# Minibinder mutations against a Cannabaceae LRR domain protein

The site on this leucine-rich repeat (LRR) domain containing protein from Cannabaceae mixes exposed backbone, hydrophobic side chains and acidic groups across a strand, loops and a short helix. A binder has to cover the nonpolar parts without leaving the polar ones buried and unpaired.

Target sequence: MLIICISLMLHLWQLGPDFKFQTIAQNLPPEEVSALKDMSNKLGRKQPFEFNASVCIDDQRFAIFVAGISCDCTYDNNRTCHVTKLFWNDDGLTGNVPEEVANLTHLEELNLSGNELYGAIPDFLGNMTSLYQVDLSNNQLSGPIPDSVGNLKAQAQNL

Starting minibinder: MYLSIYKKPSGTTSLRLGSDENVKSYADPDDDYEYYLNASDKEELKELLKDEGVSENVKRIIKKLLS

Predicted complex (target, then binder):
């Protein structure tokens, strides 16, 4: 395994002065890209870029500090990324917590705190099997907290 | 595990839930609350189950978190 990787890298270095080992593109699935776009539009999030399949890999600092996401790119033999954290706190957002959050099927952490969100805390959060950390504080949300919130994986993290 | 919930007289509701490493109160002590509650670990969650001021809705959630 390691010997094969080293041999391949040495061979690739012989191809030219600007050639570095080129990784296979690590993309977000189209449905997660669409979810990020739709949520951003619905919530009025302003960013100086458009979400695309390569947002996780172009620059990790860009993904974290500009796009407000964290990714895990180890899926499908390191070919696929999934959004694991969404931190759009203090971003001047308004509207409801969008249903497209559930389309981020590997989401572990959701931070929408410090915005002007209204409406209910949605029941679908309890069905998100990877979600273990939620911050919806400092918004204008209302209504009862859904019982399904008790299903969040936070309890599994403490065993 | 931590849980922080508040409700303001206006009807505004808040939720924070996460691992014990993220425990911090987020409620502004100078604000006007109908109720707010915090639990920073499982023992504090169990104490909230005994609290008459905690709604049955929240107690059901706590029971699920502890199960």
């Amino acid at each position: 395994m390691l010997i094969i990787c080293i041999s391949l890298m040495l061979h690739l270095w012989q191809l030219g002065p600007d050639f570095k080992f080129q990784t296979i593109a690590q993309n977000l699935p189209p449905e997660e890209v669409s979810a990020l776009k739709d949520m951003s539009n619905k919530l009025g999030r302003k960013q100086p870029f458009e979400f695309n399949a390569s947002v996780c890999i172009d620059d990790q600092r860009f993904a974290i500090f500009v796009a407000g996401i964290s990714c895990d790119c180890t899926y499908d033999n390191n070919r696929t990324c999934h959004v694991t954290k969404l931190f759009w706190n203090d971003d001047g957002l308004t509207g409801n917590v969008p249903e497209e959050v559930a389309n981020l099927t590997h989401l572990e952490e959701l931070n929408l705190s410090g915005n002007e969100l209204y409406g209910a805390i949605p029941d679908f959060l309890g069905n998100m099997t990877s979600l273990y950390q939620v911050d919806l504080s400092n918004n204008q949300l209302s209504g009862p907290i859904p019982d399904s919130v008790g299903n969040l994986k936070a309890q599994a993290q403490n065993l | 595990m931590y849980l922080s919930i508040y409700k303001k007289p206006s009807g505004t509701t808040s939720l924070r839930l996460g691992s014990d490493e993220n425990v911090k109160s987020y409620a502004d002590p100078d604000d006007d609350y109908e109720y707010y509650l915090n639990a920073s670990d499982k023992e504090e969650l169990k104490e909230l189950l005994k609290d008459e001021g905690v709604s049955e809705n929240v107690k059901r959630i706590i029971k699920k978190l502890l199960s």

All structures and effects here come from computational prediction, and none has been measured. Residues numbered up to 67 belong to the binder, and higher numbers to the target. Each mutant is built on and compared with the baseline, the best design so far.

## 1. L17I + N57H

L17, on the binder's second strand, pairs its backbone with V134 and rests against L152. N57, in the second helix, hydrogen-bonds to D147 and the I145 backbone. Predicted binding is about unchanged, so the baseline stays. I17 keeps leucine's contacts and adds packing on V134, while H57 preserves the hydrogen bonds and leans on D147. Both appear to be workable substitutes.

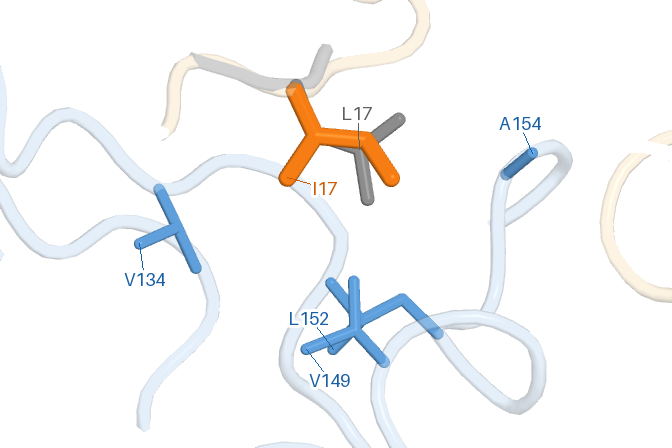
L17I near target V134, V149, L152 and A154, with the old side chain gray, the new one orange and target residues blue. The close-ups each come from a single predicted structure, whose polar contacts are dashed; a bond that most other predictions lack is treated as absent in the text.

## 2. R16F + L17M + I61L

R16 lies across D135 and S137, forming a salt bridge with the aspartate. L17 touches V134 and L152, and helix residue I61 sits on I145, D147 and V149. The mutant ranks far worse, with no reliable binding pose. Phenylalanine cannot pair with D135, a plausible cause, though the reshaped hydrophobic side chains may also contribute.

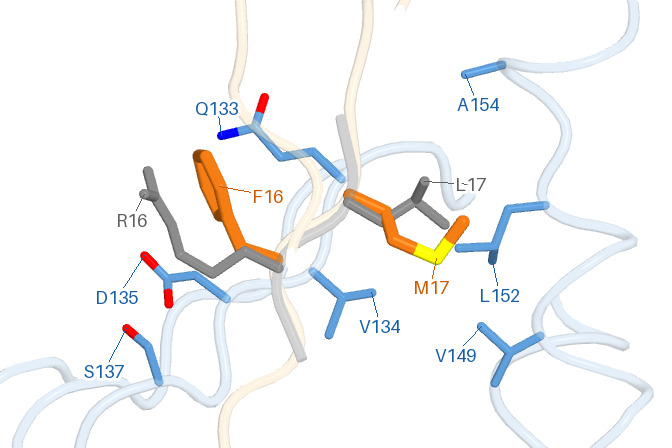
L17M and R16F with target Q133, V134, D135, S137, V149, L152 and A154.

## 3. M1L + L15D + R16Q

M1 touches A154, and R16 pairs with D135. L15 bonds backbone to backbone with L136 and packs among I121, I145 and V149. Predicted binding is much weaker, and the binder has no dependable placement. Aspartate at 15 would put a charge in a hydrophobic patch, and glutamine gives up the salt bridge. Either could be costly.

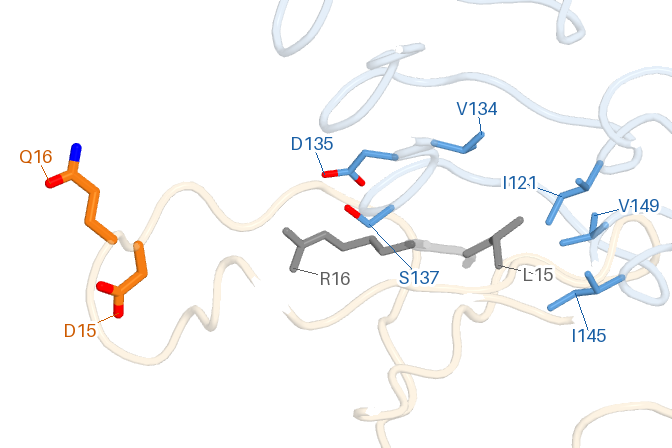
L15D and R16Q laid onto the baseline pose, with target I121, V134, D135, S137, I145 and V149.

## 4. T13I + S19P

Strand residue T13 hydrogen-bonds to the backbones of L141 and G143 and touches S142 and I145. S19, in a loop, only grazes Q133. The modelled interaction gets stronger, and both mutations enter the baseline. I13 gives up the G143 bond but keeps the L141 pairing and packs against I121, L141 and S142. P19 settles on Y132 and Q133, and M1 now reaches K153. Added nonpolar contact probably helps, though neither mutation is tested alone.

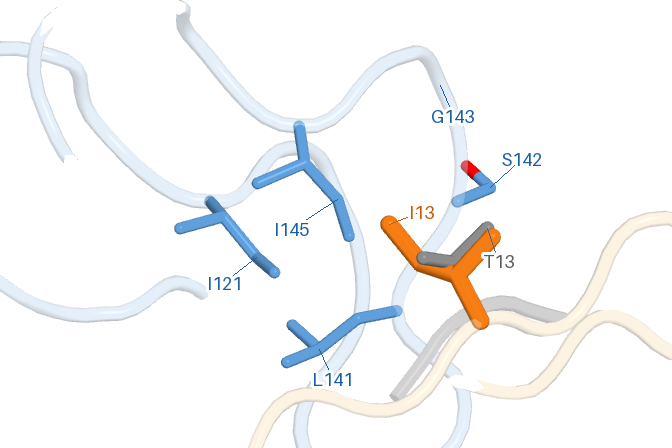
T13I among target I121, L141, S142, G143 and I145.

## 5. L17V + R60H

L17 contacts V134 and L152, while R60 in the second helix forms a salt bridge with D147. The pair scores about level with the baseline and is not kept. V17 retains the backbone pairing but packs on V134 in place of L152. H60 hydrogen-bonds to D147, and N57 stops doing so. K64 gains a salt bridge to D147 and a hydrogen bond to N151, which may make up for the missing arginine.

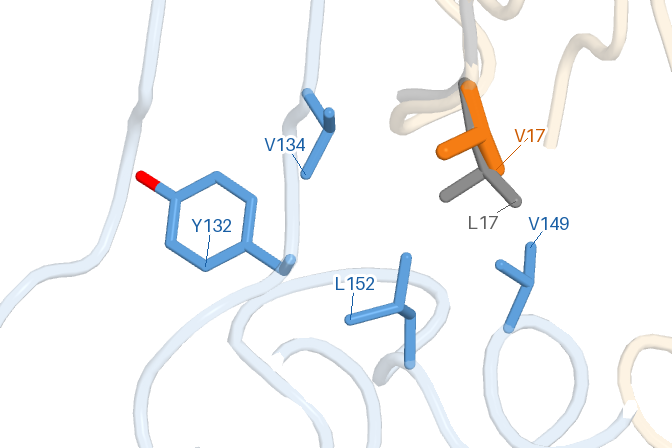
L17V with target Y132, V134, V149 and L152.

## 6. Y2Q + L65W

Y2, on the first strand, brushes Q133, and L65, near the end of the second helix, rests on G150. Predicted binding is greatly reduced. Q2 has no stable target contact, while W65 spreads over V149, G150 and K153 and hydrogen-bonds to the G150 backbone. I61 also reaches G150, but the M1–K153 and N57–D147 contacts vanish. Tryptophan may shift the helix, or losing tyrosine may unsettle the fold.

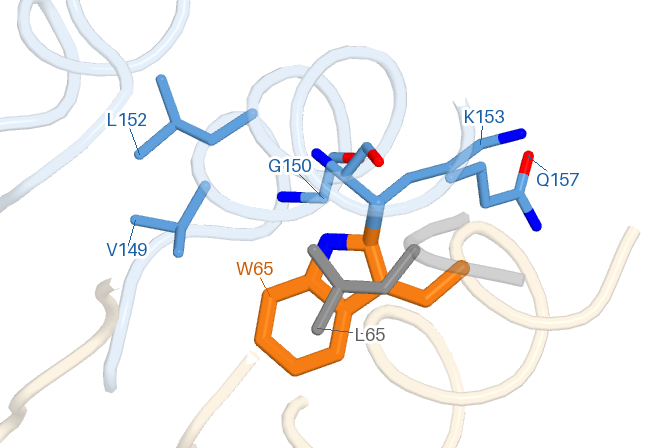
L65W beside target V149, G150, L152, K153 and Q157.

## 7. T12S + R16I + P19V

T12 lies against Q140, R16 against D135 and S137, and P19 against Y132 and Q133. This mutant scores below the baseline. S12 still touches Q140, I16 keeps the packing without the salt bridge, and V19 reaches only Y132. Nearby, I13 moves from I121 to I145 and S14 bonds to the N138 backbone. The lost charge pair is a likely contributor.

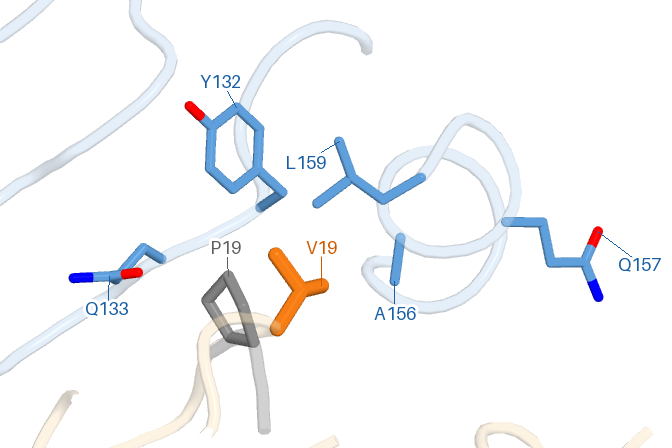
P19V with target Y132, Q133, A156, Q157 and L159.

## 8. Y2H + L17Y + L65A

Y2 has only slight contact with Q133, L17 meets V134 and L152, and L65 covers G150. The design ranks far worse, and its position on the target becomes uncertain. Tyrosine may be too bulky for a spot that accepts leucine, isoleucine and valine, and alanine would cover less of G150. The effects cannot be separated.

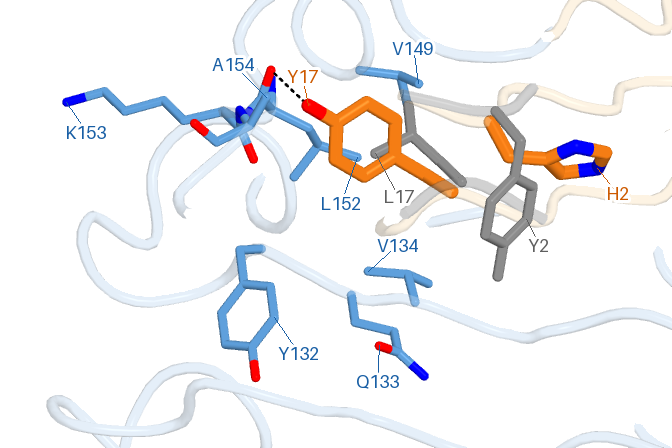
L17Y and Y2H with target Y132, Q133, V134, V149, L152, K153 and A154.

## 9. L15M + L17R + P19Y

In the baseline, L15 packs on I121 and V149, L17 on L152, and P19 on Y132 and Q133. The modelled interaction gets much weaker, and no trustworthy pose emerges. Arginine at 17 would bring a long, charged side chain into hydrophobic surroundings, making it the leading suspect of the three.

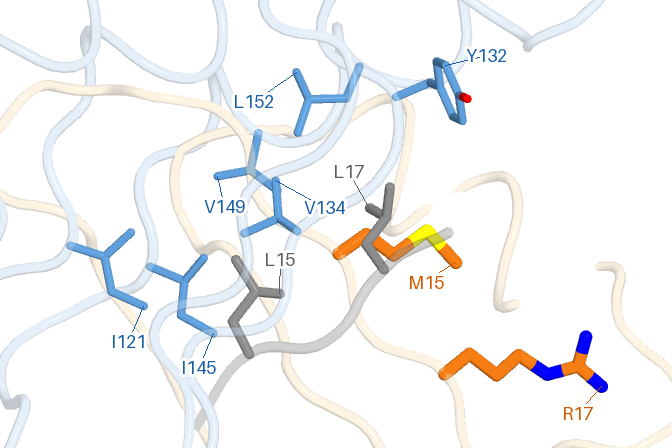
L15M and L17R laid onto the baseline pose, with target I121, Y132, V134, I145, V149 and L152.

## 10. I5V + A27P

I5, on the first strand, contacts I145, while loop residue A27 has no regular target partner. Predicted binding is improved, and both mutations are carried forward. V5 still meets I145, P27 stays off the target, and M1 loses K153. These contacts do not explain the gain, although proline might stiffen the loop.

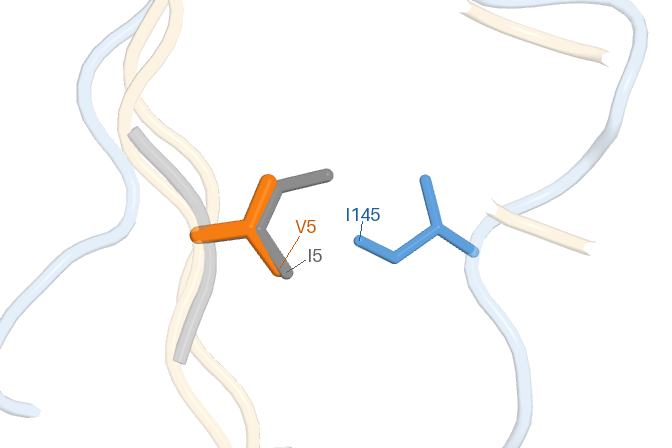
I5V next to target I145.

## 11. K64E + L65I

K64 and L65 both lie against G150, at the start of which stretch sits the acidic D147. The mutant scores far below the baseline and lacks a credible pose. Glutamate could be repelled by D147, and β-branched isoleucine suits a helix less well than leucine does.

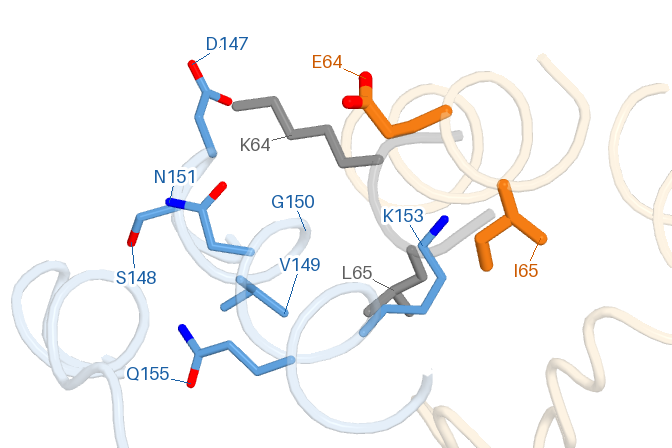
K64E and L65I with target D147, S148, V149, G150, N151, K153 and Q155.

## 12. Y2L + S14L

Y2 skims Q133 and V134, and S14, midway along the second strand, sits against S137. Predicted binding is far weaker, with no well-defined complex. Leucine at 14 may crowd the target loop beside the paired backbones. Y2 may matter too, since mutants 6 and 8 also replace it and fare badly.

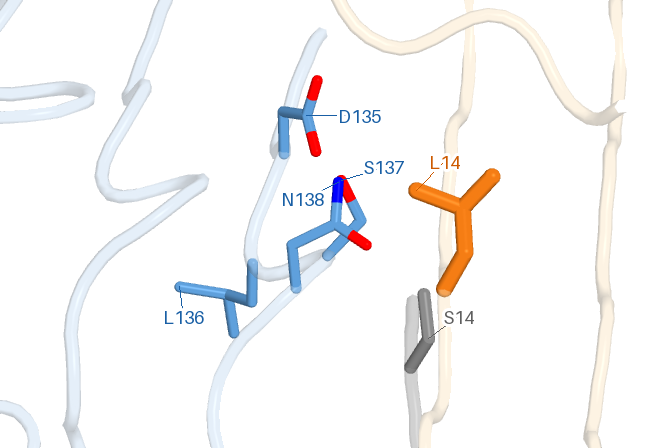
S14L with target D135, L136, S137 and N138.

## 13. V5L + T12N + P27A

V5 touches I145, T12 touches Q140, and P27 makes no lasting target contact. The combination ranks much worse. L5 and N12 keep those partners, with N12 adding a bond to the N139 backbone, and A27 stays clear. However, Y6 loses its hydrogen bond to the N138 backbone and L15 loses I145. Replacing β-branched residues, which favor strands, may disturb the binder's sheet.

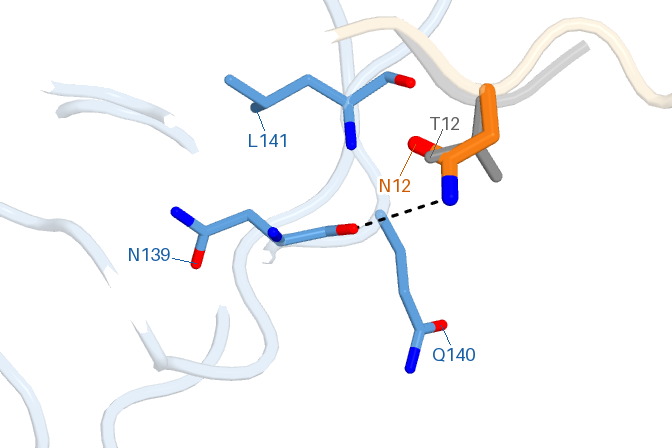
T12N with target N139, Q140 and L141.

## 14. K42I + K64L

K42, in the first helix, contacts L159 at the target's C-terminus, and K64 contacts G150. Predicted binding is sharply reduced, and the pose is unreliable. Both mutations trade a positive charge for a hydrophobic group. This could weaken attraction to D147 or destabilize the binder's surface.

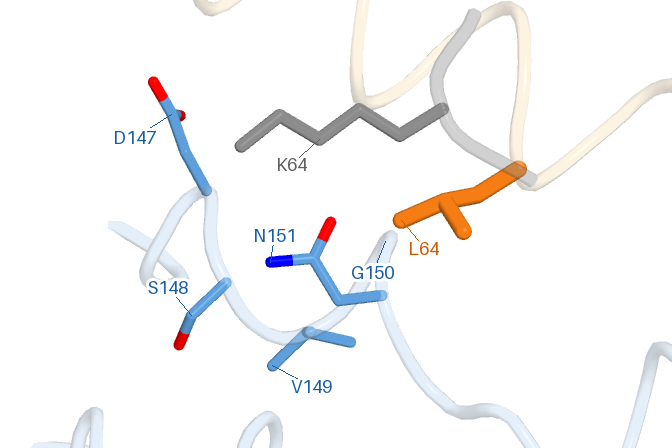
K64L laid onto the baseline pose, with target D147, S148, V149, G150 and N151.

## 15. K42L + L65S

The residues replaced are K42, resting on L159, and L65, resting on G150. The mutant scores far below the baseline, again without a convincing placement. A small, polar serine would give up the nonpolar cover over G150, but K42 is also changed in mutant 14 and cannot be ruled out.

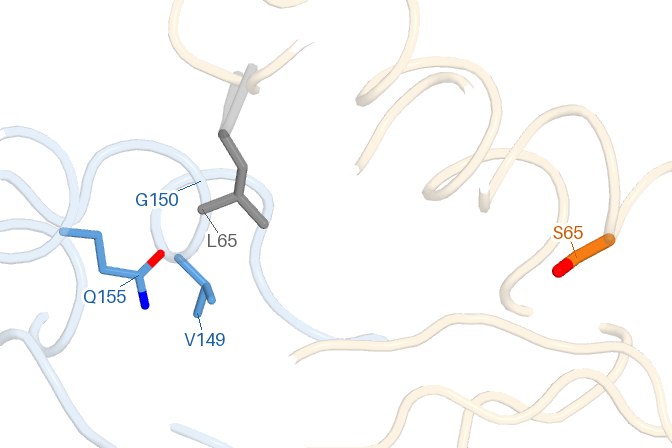
L65S laid onto the baseline pose, with target V149, G150 and Q155.

## 16. S10N + S14G + K24F

S14 lies against S137, while loop residues S10 and K24 have no consistent target contacts. Predicted binding is stronger, and all three mutations join the baseline. F24 packs on Q133 and D135, N10 grazes Q140, and G14 lightly touches L136, S137 and I145. R16 gains a hydrogen bond to S137, and V23 reaches Q133. The aromatic ring may extend the interface while glycine lets the strand sit closer, but the credit cannot be divided.

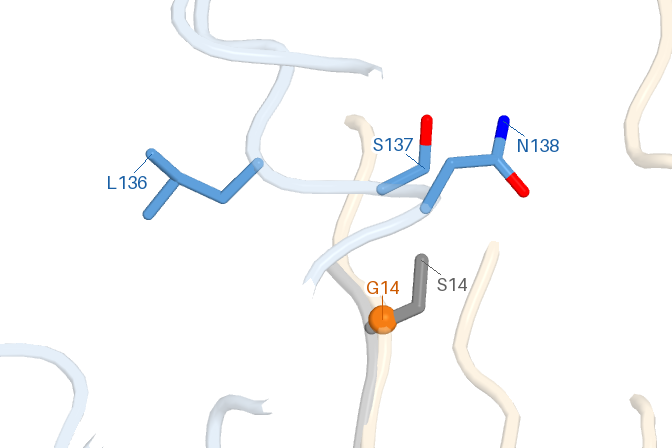
S14G with target L136, S137 and N138.

## 17. T12F + K64P + L65D

T12 contacts Q140, K64 lies over D147 and G150, and L65 also meets G150. The modelled interaction gets far weaker. F12 still touches Q140, but P64 and D65 come away from the target, and R60 no longer packs on D147. Proline probably breaks the end of the helix, and aspartate is a poor replacement for a hydrophobic contact.

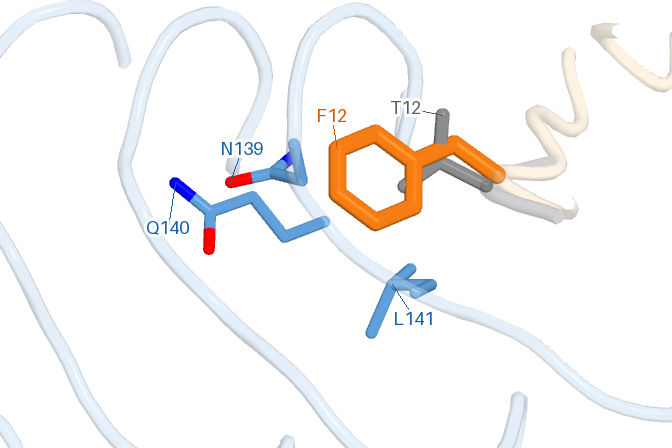
T12F with target N139, Q140 and L141.

## The best design

Mutant 16 is the best overall, carrying I5V + S10N + T13I + S14G + S19P + K24F + A27P. It ranks far better than the start and has a confidently predicted interface.

Its sequence: MYLSVYKKPNGTIGLRLGPDENVFSYPDPDDDYEYYLNASDKEELKELLKDEGVSENVKRIIKKLLS

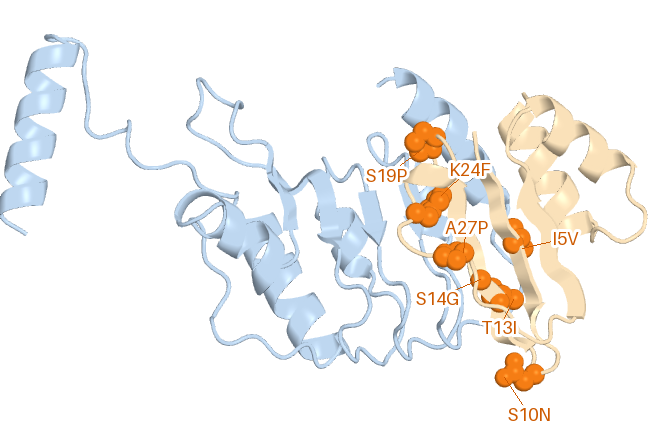
The final complex, with the target pale blue, the binder pale orange and side chains that differ from the start as orange spheres.

## What this target wants from a binder

The predictions favor a strand whose backbone at 13, 15 and 17 pairs with target L141, L136 and V134. Its side chains should be aliphatic: isoleucine at 13 and leucine at 15 for the patch around I121, and leucine, isoleucine or valine at 17. Between them, the preference is for a very small residue at 14 and arginine at 16 facing D135. Valine at 5 meets I145, threonine at 12 meets Q140, and P19 and F24 extend the contact around Q133.

The binder's second helix carries the rest. Predicted binding is best with I61 on I145 and V149, L65 on G150, and R60 and K64 near D147. Histidine is tolerated at 57 or 60 in the pairs tried.

The predictions argue against charge at 15 or 17, bulk at 14 or 17, and loss of R16. Every mutant that replaces Y2, T12, K42, K64 or L65 also ranks worse. Because mutations always come in groups, these preferences for single positions remain inferences.